User: The target is a bacterial SirA-like protein, with this sequence: MNSRSEPNAKFDGGETGCGELLLDLLLFMRQQPADAVVEVRALDAGAPLEIPAWCRLTKHELISMDHPLYIIKKPDQNGNSNE

The starting antibody Fv, numbered sequentially along each chain, is: VH: EVQLQESGPSLVKPSQTLSLTCSVTGDSSTSSSWSWIRKFPGNKLEYMGYILFFGVTNYHPSLKSRISITRDTSKNQHYLQLSSVTTEDTATYYCANIGLEYWGEGTLVTVSA VL: DIVLTQSPATLSVTPGDSVSLSCRASQSINKNLHWYQQKSHESPRLLIKYAKILASGIPSRFSGSGSGTDFTLSINSVETEDFGMYFCQQLGYEPITFGGGTKLEIK

Predicted structure:
């Protein structure tokens, strides 16, 4: 994980506005396998509030936040995240 | 470019509910997240809360029992309701996008008997 | 809650002076700090994003520095239009908080 914490997939939200960003992210993450680690790029100024709130709502783990990059992990089938 | 404008009463009596509207123009996106901020006399700013695109809200803990932020995407408007106001709620109220890049002009609301 | 302490409370200067305004966070917020200017009867205007990125349309005499807990807004050669209130704001942790402000006034 640590030295090889390469994401399983990347999502580029670009400059997309906050509402559209979160919908696009939701749809993207639904296609990912359980426990997938995804790098999210979000240039929107609200992303530091939106991405963490989205993670709490959807039970995804926010592994790191360094705007504009966010590393998140999809919960397993039981909705568990180890964070 | 986004433009925001607050509207509502400038005078509210104690114990009543303060209701404000923010009208948004110049934004072609219908899926946006919005904030409310107020500035008290003495230049103290307080972030009141936000509403996300899905309608999920988050509020300042000191306001959680009294505040409601809602929206009507068909009108490009979002709303602030603050119940049980006291004179300590006298402030200039601003709406803004969630990133606080674009602010409305602000509207002074005085709570007085 | 993260407390942002701005100093000095008031700064009196002559146009042409260069000044630095301080904002200190009660815990590390990395680079998640914005600076705003608010003149009398106006809404806040974003100056600096993420500690050091100049917002669109802001003159280059404004700059920001710092990371972690200590942040500085610098104005090189203050102009008469720069007098007013300056606020720092963090968005690294909820609730979002603002500093108490620094008033920049003419000497």
């Amino acid at each position: 994980m640590n030295s090889r914490s390469e994401p399983n997939a990347k999502f580029d939200g670009g400059e997309t506005g906050c509402g559209e960003l979160l919908l696009d992210l939701l749809l993207f993450m639904r296609q990912q396998p359980a426990d997938a680690v995804v790098e999210v790029r979000a240039l929107d100024a609200g992303a530091p509030l939106e991405i963490p709130a989205w993670c709490r709502l959807t039970k995804h783990e926010l592994i790191s936040m360094d705007h504009p990059l966010y590393i998140i992990k999809k919960p397993d089938q039981n909705g568990n995240s180890n964070e | 470019e986004v433009q925001l404008q607050e509207s509502g009463p400038s005078l509210v009596k104690p114990s009543q509910t303060l209701s404000l509207t923010c009208s948004v123009t110049g934004d072609s996106s219908t899926s946006s997240s919005w904030s409310w901020i107020r500035k008290f006399p003495g230049n103290k700013l307080e972030y009141m809360g936000y509403i996300l695109f899905f309608g999920v809200t988050n509020y300042h803990p000191s306001l959680k029992s009294r505040i409601s932020i809602t929206r009507d995407t068909s009108k490009n408007q979002h709303y602030l309701q603050l119940s049980s106001v006291t004179t300590e709620d006298t402030a200039t109220y601003y709406c803004a996008n969630i990133g606080l890049e674009y602010w409305g002009e602000g509207t002074l609301v005085t709570v007085s008997a | 809650d993260i407390v942002l302490t701005q100093s000095p409370a008031t700064l009196s200067v002559t146009p042409g002076d260069s000044v630095s305004l301080s904002c200190r966070a009660s815990q590390s917020i990395n680079k998640n700090l914005h600076w705003y200017q608010q003149k009398s009867h106006e809404s806040p205007r974003l100056l600096i994003k993420y500690a050091k990125i100049l917002a669109s349309g802001i003159p280059s005499r404004f700059s920001g520095s710092g990371s972690g807990t200590d942040f500085t807004l610098s104005i090189n050669s203050v102009e008469t239009e720069d007098f007013g209130m300056y606020f720092c704001q963090q968005l690294g942790y909820e609730p979002i908080t603002f500093g108490g402000g620094t008033k920049l006034e003419i000497k």

Advisor: Every structure and outcome here reflects a prediction of the interface, and none is a laboratory measurement.

User: How does a candidate with heavy L52T and light Y50M fare?

Advisor: It ranks far better than the start and becomes the parent. In CDR-H2, heavy Leu52 only grazes the target, whereas the smaller, polar threonine rests against target Glu50. Its neighbours gain too: heavy Phe53 reaches target Leu22 and makes a backbone hydrogen bond to Glu50, and heavy Val56 meets target Ala53. In CDR-L2, light Met50 keeps the tyrosine's contact with target His67 but gives up Pro48 and the hydrogen bond to the Ala45 backbone. A closer fit of CDR-H2 may explain the gain, though neither replacement is tested alone.

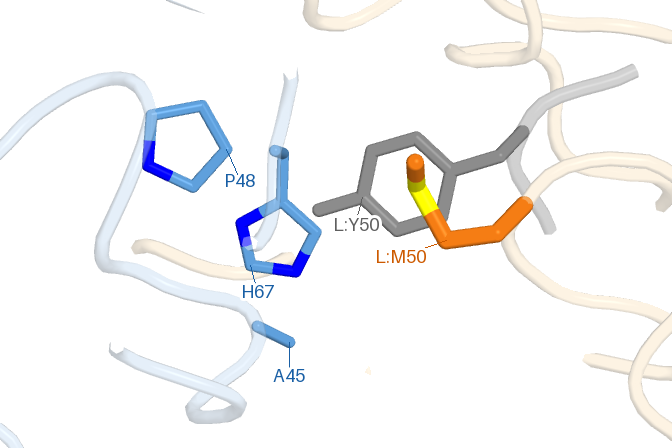
Light Y50M beside target Ala45, Pro48 and His67, with the old side chain gray, the new one orange and target residues blue. Dashes in these pictures mark polar contacts in a single prediction; the description keeps to bonds found in a majority of the models.

User: What about light M50Y with light L91T?

Advisor: This pair ranks worse than the parent. The restored tyrosine touches target His67, as methionine does, without recovering its earlier hydrogen bond. In CDR-L3, light Leu91 lies against target Pro48 and Leu49, while threonine merely brushes Met65. Losing that nonpolar cover is a plausible cost.

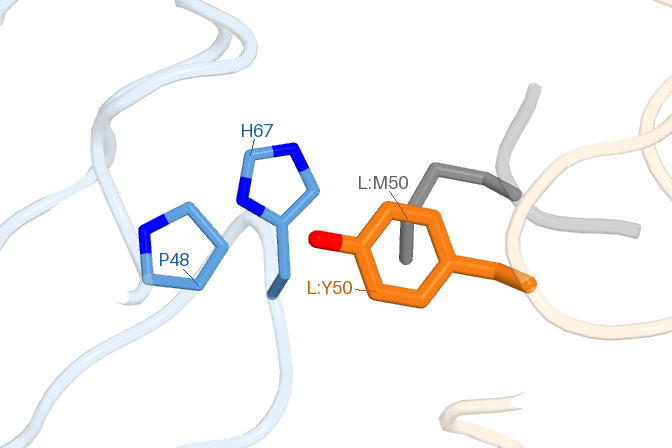
Light M50Y with target Pro48 and His67.

User: And heavy G99R with light N30D?

Advisor: The candidate ranks far worse. In the parent, heavy Gly99 of CDR-H3 skims target Ala45 and Gly46, and light Asn30 of CDR-L1 skims target Asp66. The candidate has no reliable predicted placement, so its contacts are unknown. Arginine may be too bulky for the glycine's space, and aspartate may repel target Asp66.

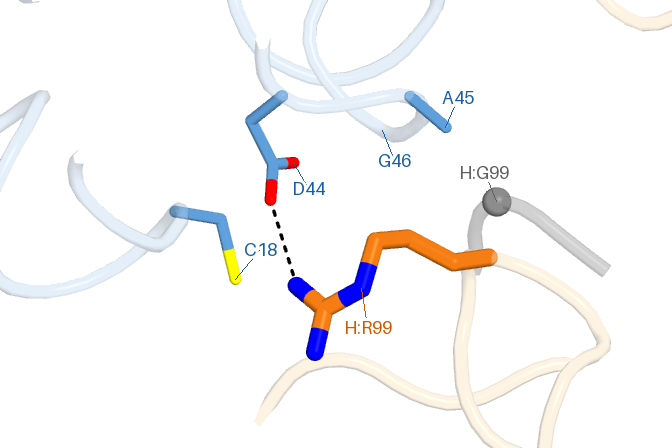
Heavy G99R with target Cys18, Asp44, Ala45 and Gly46.

User: What happens with heavy T52E and heavy F53P?

Advisor: Together they rank far worse, and the prediction cannot place the antibody with confidence. Glutamate would put a negative charge where heavy Thr52 meets target Glu50. Proline lacks both the ring that covers target Gly19, Leu22 and Leu23 and the backbone NH needed to bond with Glu50. Either could be responsible.

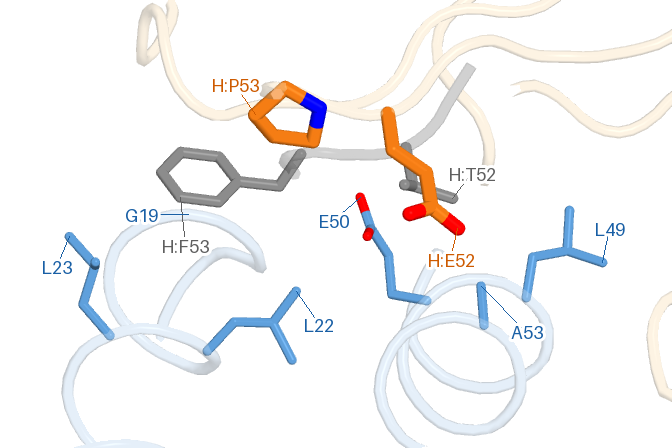
Heavy F53P and T52E laid onto the parent's pose, with target Gly19, Leu22, Leu23 and Glu50.

User: How does heavy F53V do alone?

Advisor: It ranks worse. Valine still touches target Gly19 but loses Leu22, Leu23 and the backbone hydrogen bond to Glu50. Farther off, light Lys31 loses its hydrogen bond to the target His67 backbone. Being hydrophobic seems insufficient here without the ring's reach.

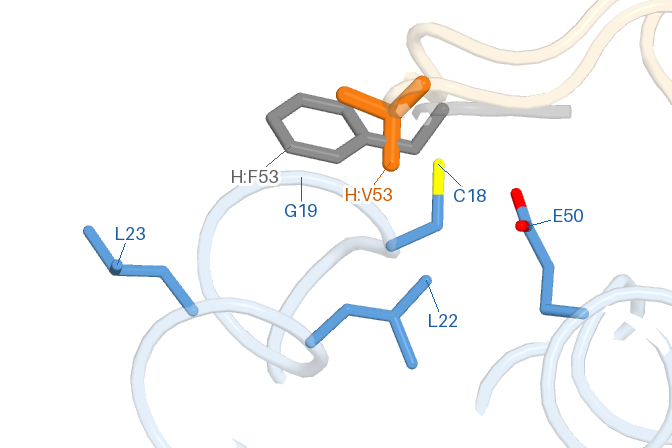
Heavy F53V with target Gly19, Leu22, Leu23 and Glu50.

User: What of heavy T52V with heavy E101P?

Advisor: That combination ranks far worse. Valine keeps the contact with target Glu50 and adds Ala53, but lacks threonine's hydroxyl. In CDR-H3, proline removes heavy Glu101's negative charge from beside target Asp44, yet also loses most of its contact with target Ala45. Light Lys31 again loses its bond to target His67. Proline may distort the loop, although the replacements' effects are not separated.

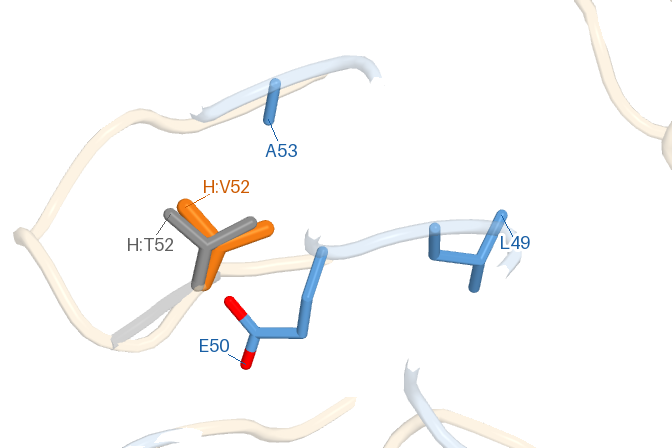
Heavy T52V with target Leu49, Glu50 and Ala53.

User: And heavy T52V with light N30G?

Advisor: This one ranks worse. Valine again meets target Glu50 and Ala53, while glycine drops light Asn30's faint contact with target Asp66. Heavy Val56 comes away from target Ala53 and Leu57, and light Lys31 loses its salt bridge to target Asp66. Both candidates with heavy Val52 fall behind, hinting that a hydroxyl suits this spot, but each carries another replacement.

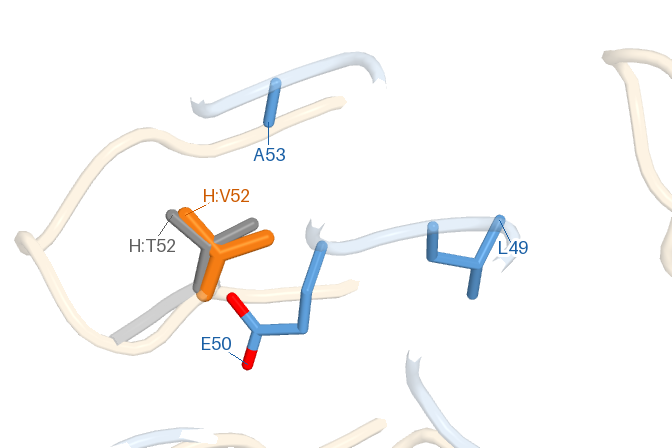
Heavy T52V beside target Leu49, Glu50 and Ala53.

User: What do heavy T52N, heavy F53H and light K31Y do together?

Advisor: They rank far worse, with no dependable arrangement of the complex. The parent uses these positions to engage target Glu50, the Gly19, Leu22 and Leu23 patch, and Asp66 and His67. Histidine is more polar than phenylalanine, and tyrosine cannot form lysine's salt bridge, so several interactions may suffer at once.

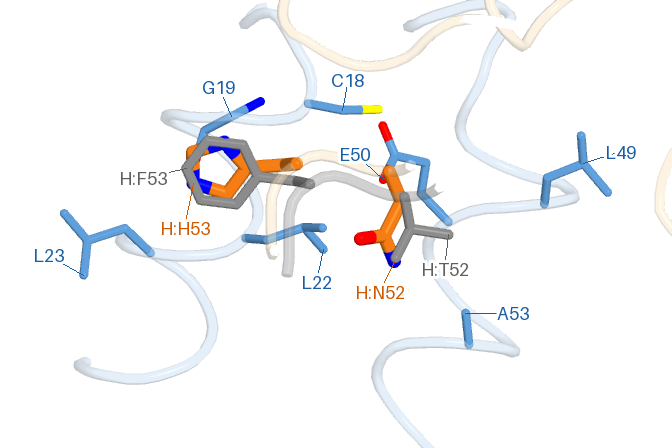
Heavy F53H and T52N with target Gly19, Leu22, Leu23 and Glu50.

User: How about heavy S33N?

Advisor: The result is a worse rank. Heavy Ser33 in CDR-H1 hydrogen bonds to target Glu50. Asparagine keeps that bond and also presses against the glutamate, but heavy Phe53 loses target Leu22. The extra bulk may nudge the neighbouring loop out of position.

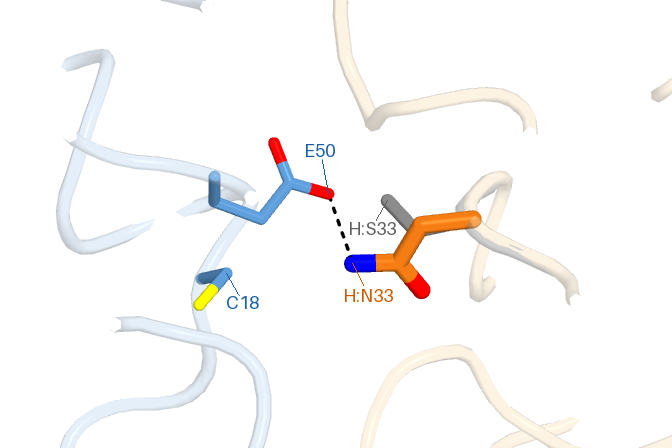
Heavy S33N with target Cys18 and Glu50.

User: And heavy S33R?

Advisor: It ranks far worse. Arginine trades serine's hydrogen bond for salt bridges to target Asp44 and Glu50, and lies against the latter. That looks attractive, but heavy Phe53 again loses target Leu22. Both larger residues share this loss, suggesting that small size matters more here than complementary charge.

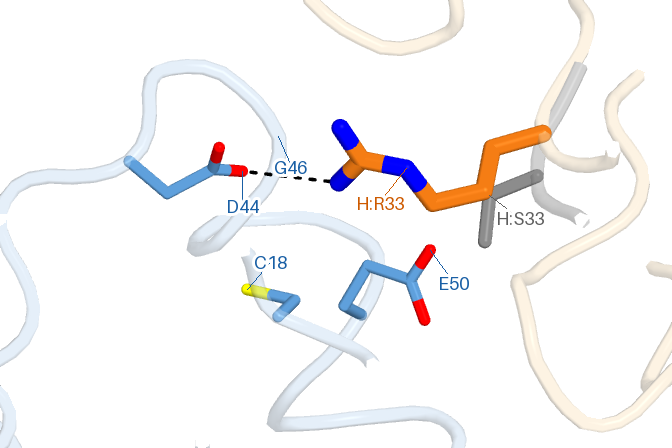
Heavy S33R with target Cys18, Asp44, Gly46 and Glu50.

User: What comes of heavy S31T, heavy W34F and light G92S?

Advisor: The candidate ranks worse. Neither CDR-H1 position holds a steady target contact before or after. In CDR-L3, serine loses the glycine's slight touch on target Met65, and adjacent light Leu91 loses target Leu49. A shift in loop shape is possible, but the contacts do not identify its source.

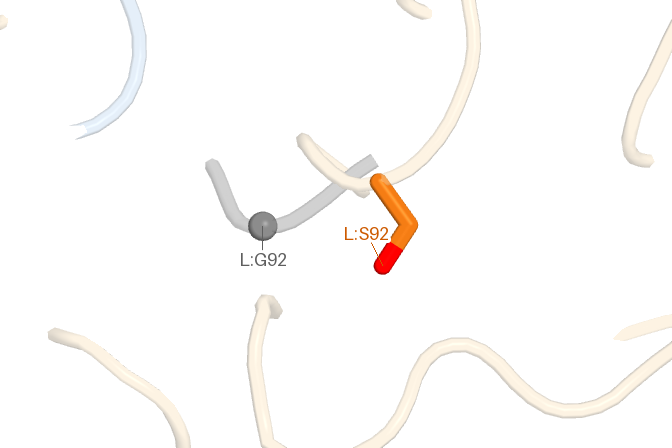
Light G92S, with no target residue close enough to draw.

User: How does light I96V fare?

Advisor: It ranks better and is carried forward as the parent. This CDR-L3 position sits against target Leu49 with either residue, valine being one carbon smaller. Meanwhile, light Lys31 loses both its salt bridge to target Asp66 and its hydrogen bond to His67, so those appear dispensable. Valine may fit more comfortably, but the contacts do not explain the gain.

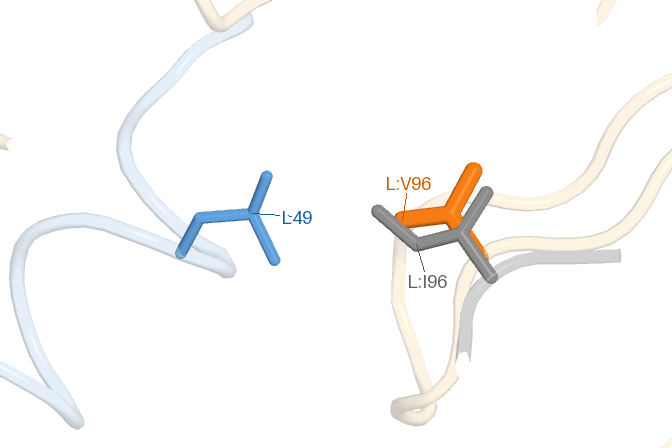
Light I96V with target Leu49.

User: What about heavy F53Y, light L91W and light G92I?

Advisor: Against the new parent, they rank worse. Tyrosine preserves heavy Phe53's contacts, including the backbone bond to target Glu50. Light Trp91 keeps target Pro48 but exchanges Leu49 for His67, and light Ile92 settles against target Met65, which glycine only grazes. Crowding in CDR-L3 or a hydroxyl near the target leucines might hurt, but neither is isolated.

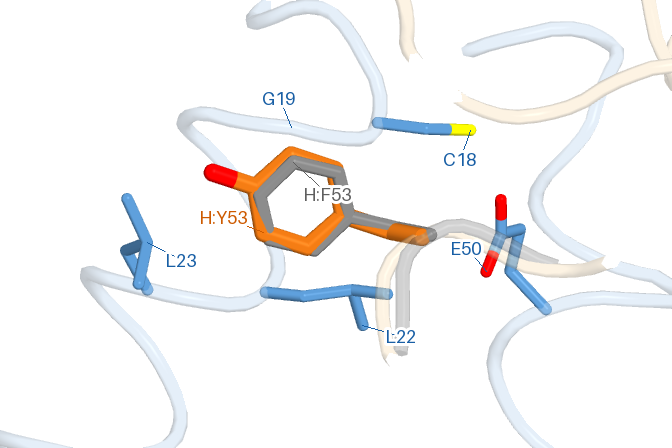
Heavy F53Y with target Gly19, Leu22, Leu23 and Glu50.

User: And heavy S31T with light Y93N?

Advisor: The rank is about the same, so the parent stays. These positions, in CDR-H1 and CDR-L3, make no consistent target contact with either the old or the new residues, which fits the neutral outcome.

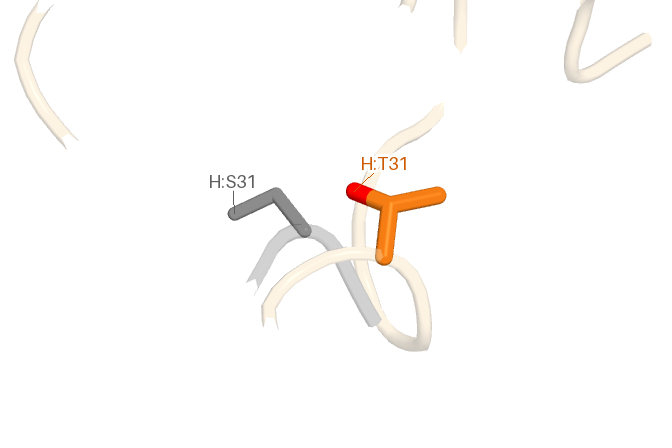
Heavy S31T, with no target residue near enough to show.

User: How do heavy S31T, heavy N58G and light L91D fare?

Advisor: This candidate ranks better and takes over as the parent. Heavy position 31 still has no steady target contact, and glycine in CDR-H2 removes heavy Asn58's faint touch on target Arg56. Light Asp91 keeps target Pro48 but loses Leu49. These contacts offer no clear reason for the gain. Heavy S31T also appears in the neutral candidate, which points tentatively to the other replacements without separating them.

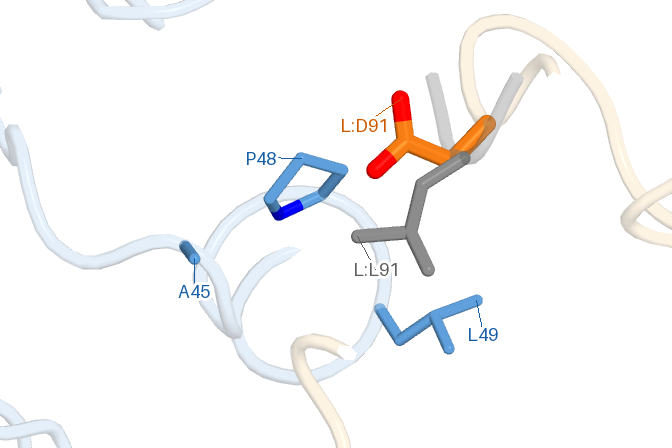
Light L91D with target Ala45, Pro48 and Leu49.

User: Which design is best overall?

Advisor: That latest parent, which ranks far better than the start and has a confidently predicted interface. It carries heavy S31T, L52T and N58G, and light Y50M, L91D and I96V.

Its sequence is: VH: EVQLQESGPSLVKPSQTLSLTCSVTGDSSTTSSWSWIRKFPGNKLEYMGYITFFGVTGYHPSLKSRISITRDTSKNQHYLQLSSVTTEDTATYYCANIGLEYWGEGTLVTVSA VL: DIVLTQSPATLSVTPGDSVSLSCRASQSINKNLHWYQQKSHESPRLLIKMAKILASGIPSRFSGSGSGTDFTLSINSVETEDFGMYFCQQDGYEPVTFGGGTKLEIK

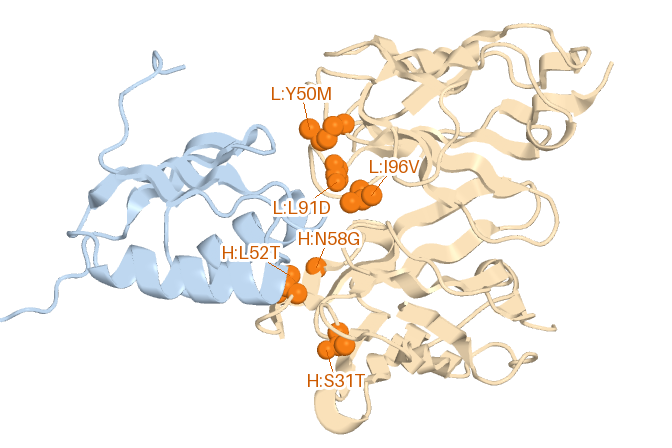
The whole final complex, with the target pale blue, the binder pale orange and side chains that differ from the start as orange spheres.

User: What does this target want from a binder?

Advisor: The predictions favor small polar residues around target Glu50, flanked by nonpolar contacts. Heavy Ser33 and the heavy Phe53 backbone hydrogen bond to that glutamate, while heavy Thr52 and Ile98 rest against it. Hydrophobic CDR-H2 residues cover the target's helices: heavy Phe53 on target Gly19 and Leu23, heavy Phe54 on target Leu22, Leu23, Trp54 and Leu57, and heavy Val56 on target Ala53 and Leu57.

Target Leu49 is surrounded by heavy Tyr50 and Ile98 and by light Glu94 and Val96, where valine is preferred to isoleucine. Target Arg56 takes a salt bridge from light Glu94 and a hydrogen bond from heavy Tyr50. Nearby, light Asp91, Met50 and Asn30 meet target Pro48, His67 and Asp66 respectively, and heavy Glu101 touches target Ala45. Several of these positions are never varied, so their support comes from modelled contacts alone.

The predictions argue against enlarging heavy Ser33, even to gain salt bridges, and against shrinking heavy Phe53. Less certainly, since these come in combinations, they disfavor replacing heavy Thr52, putting proline at heavy 53 or 101, and putting arginine at heavy 99.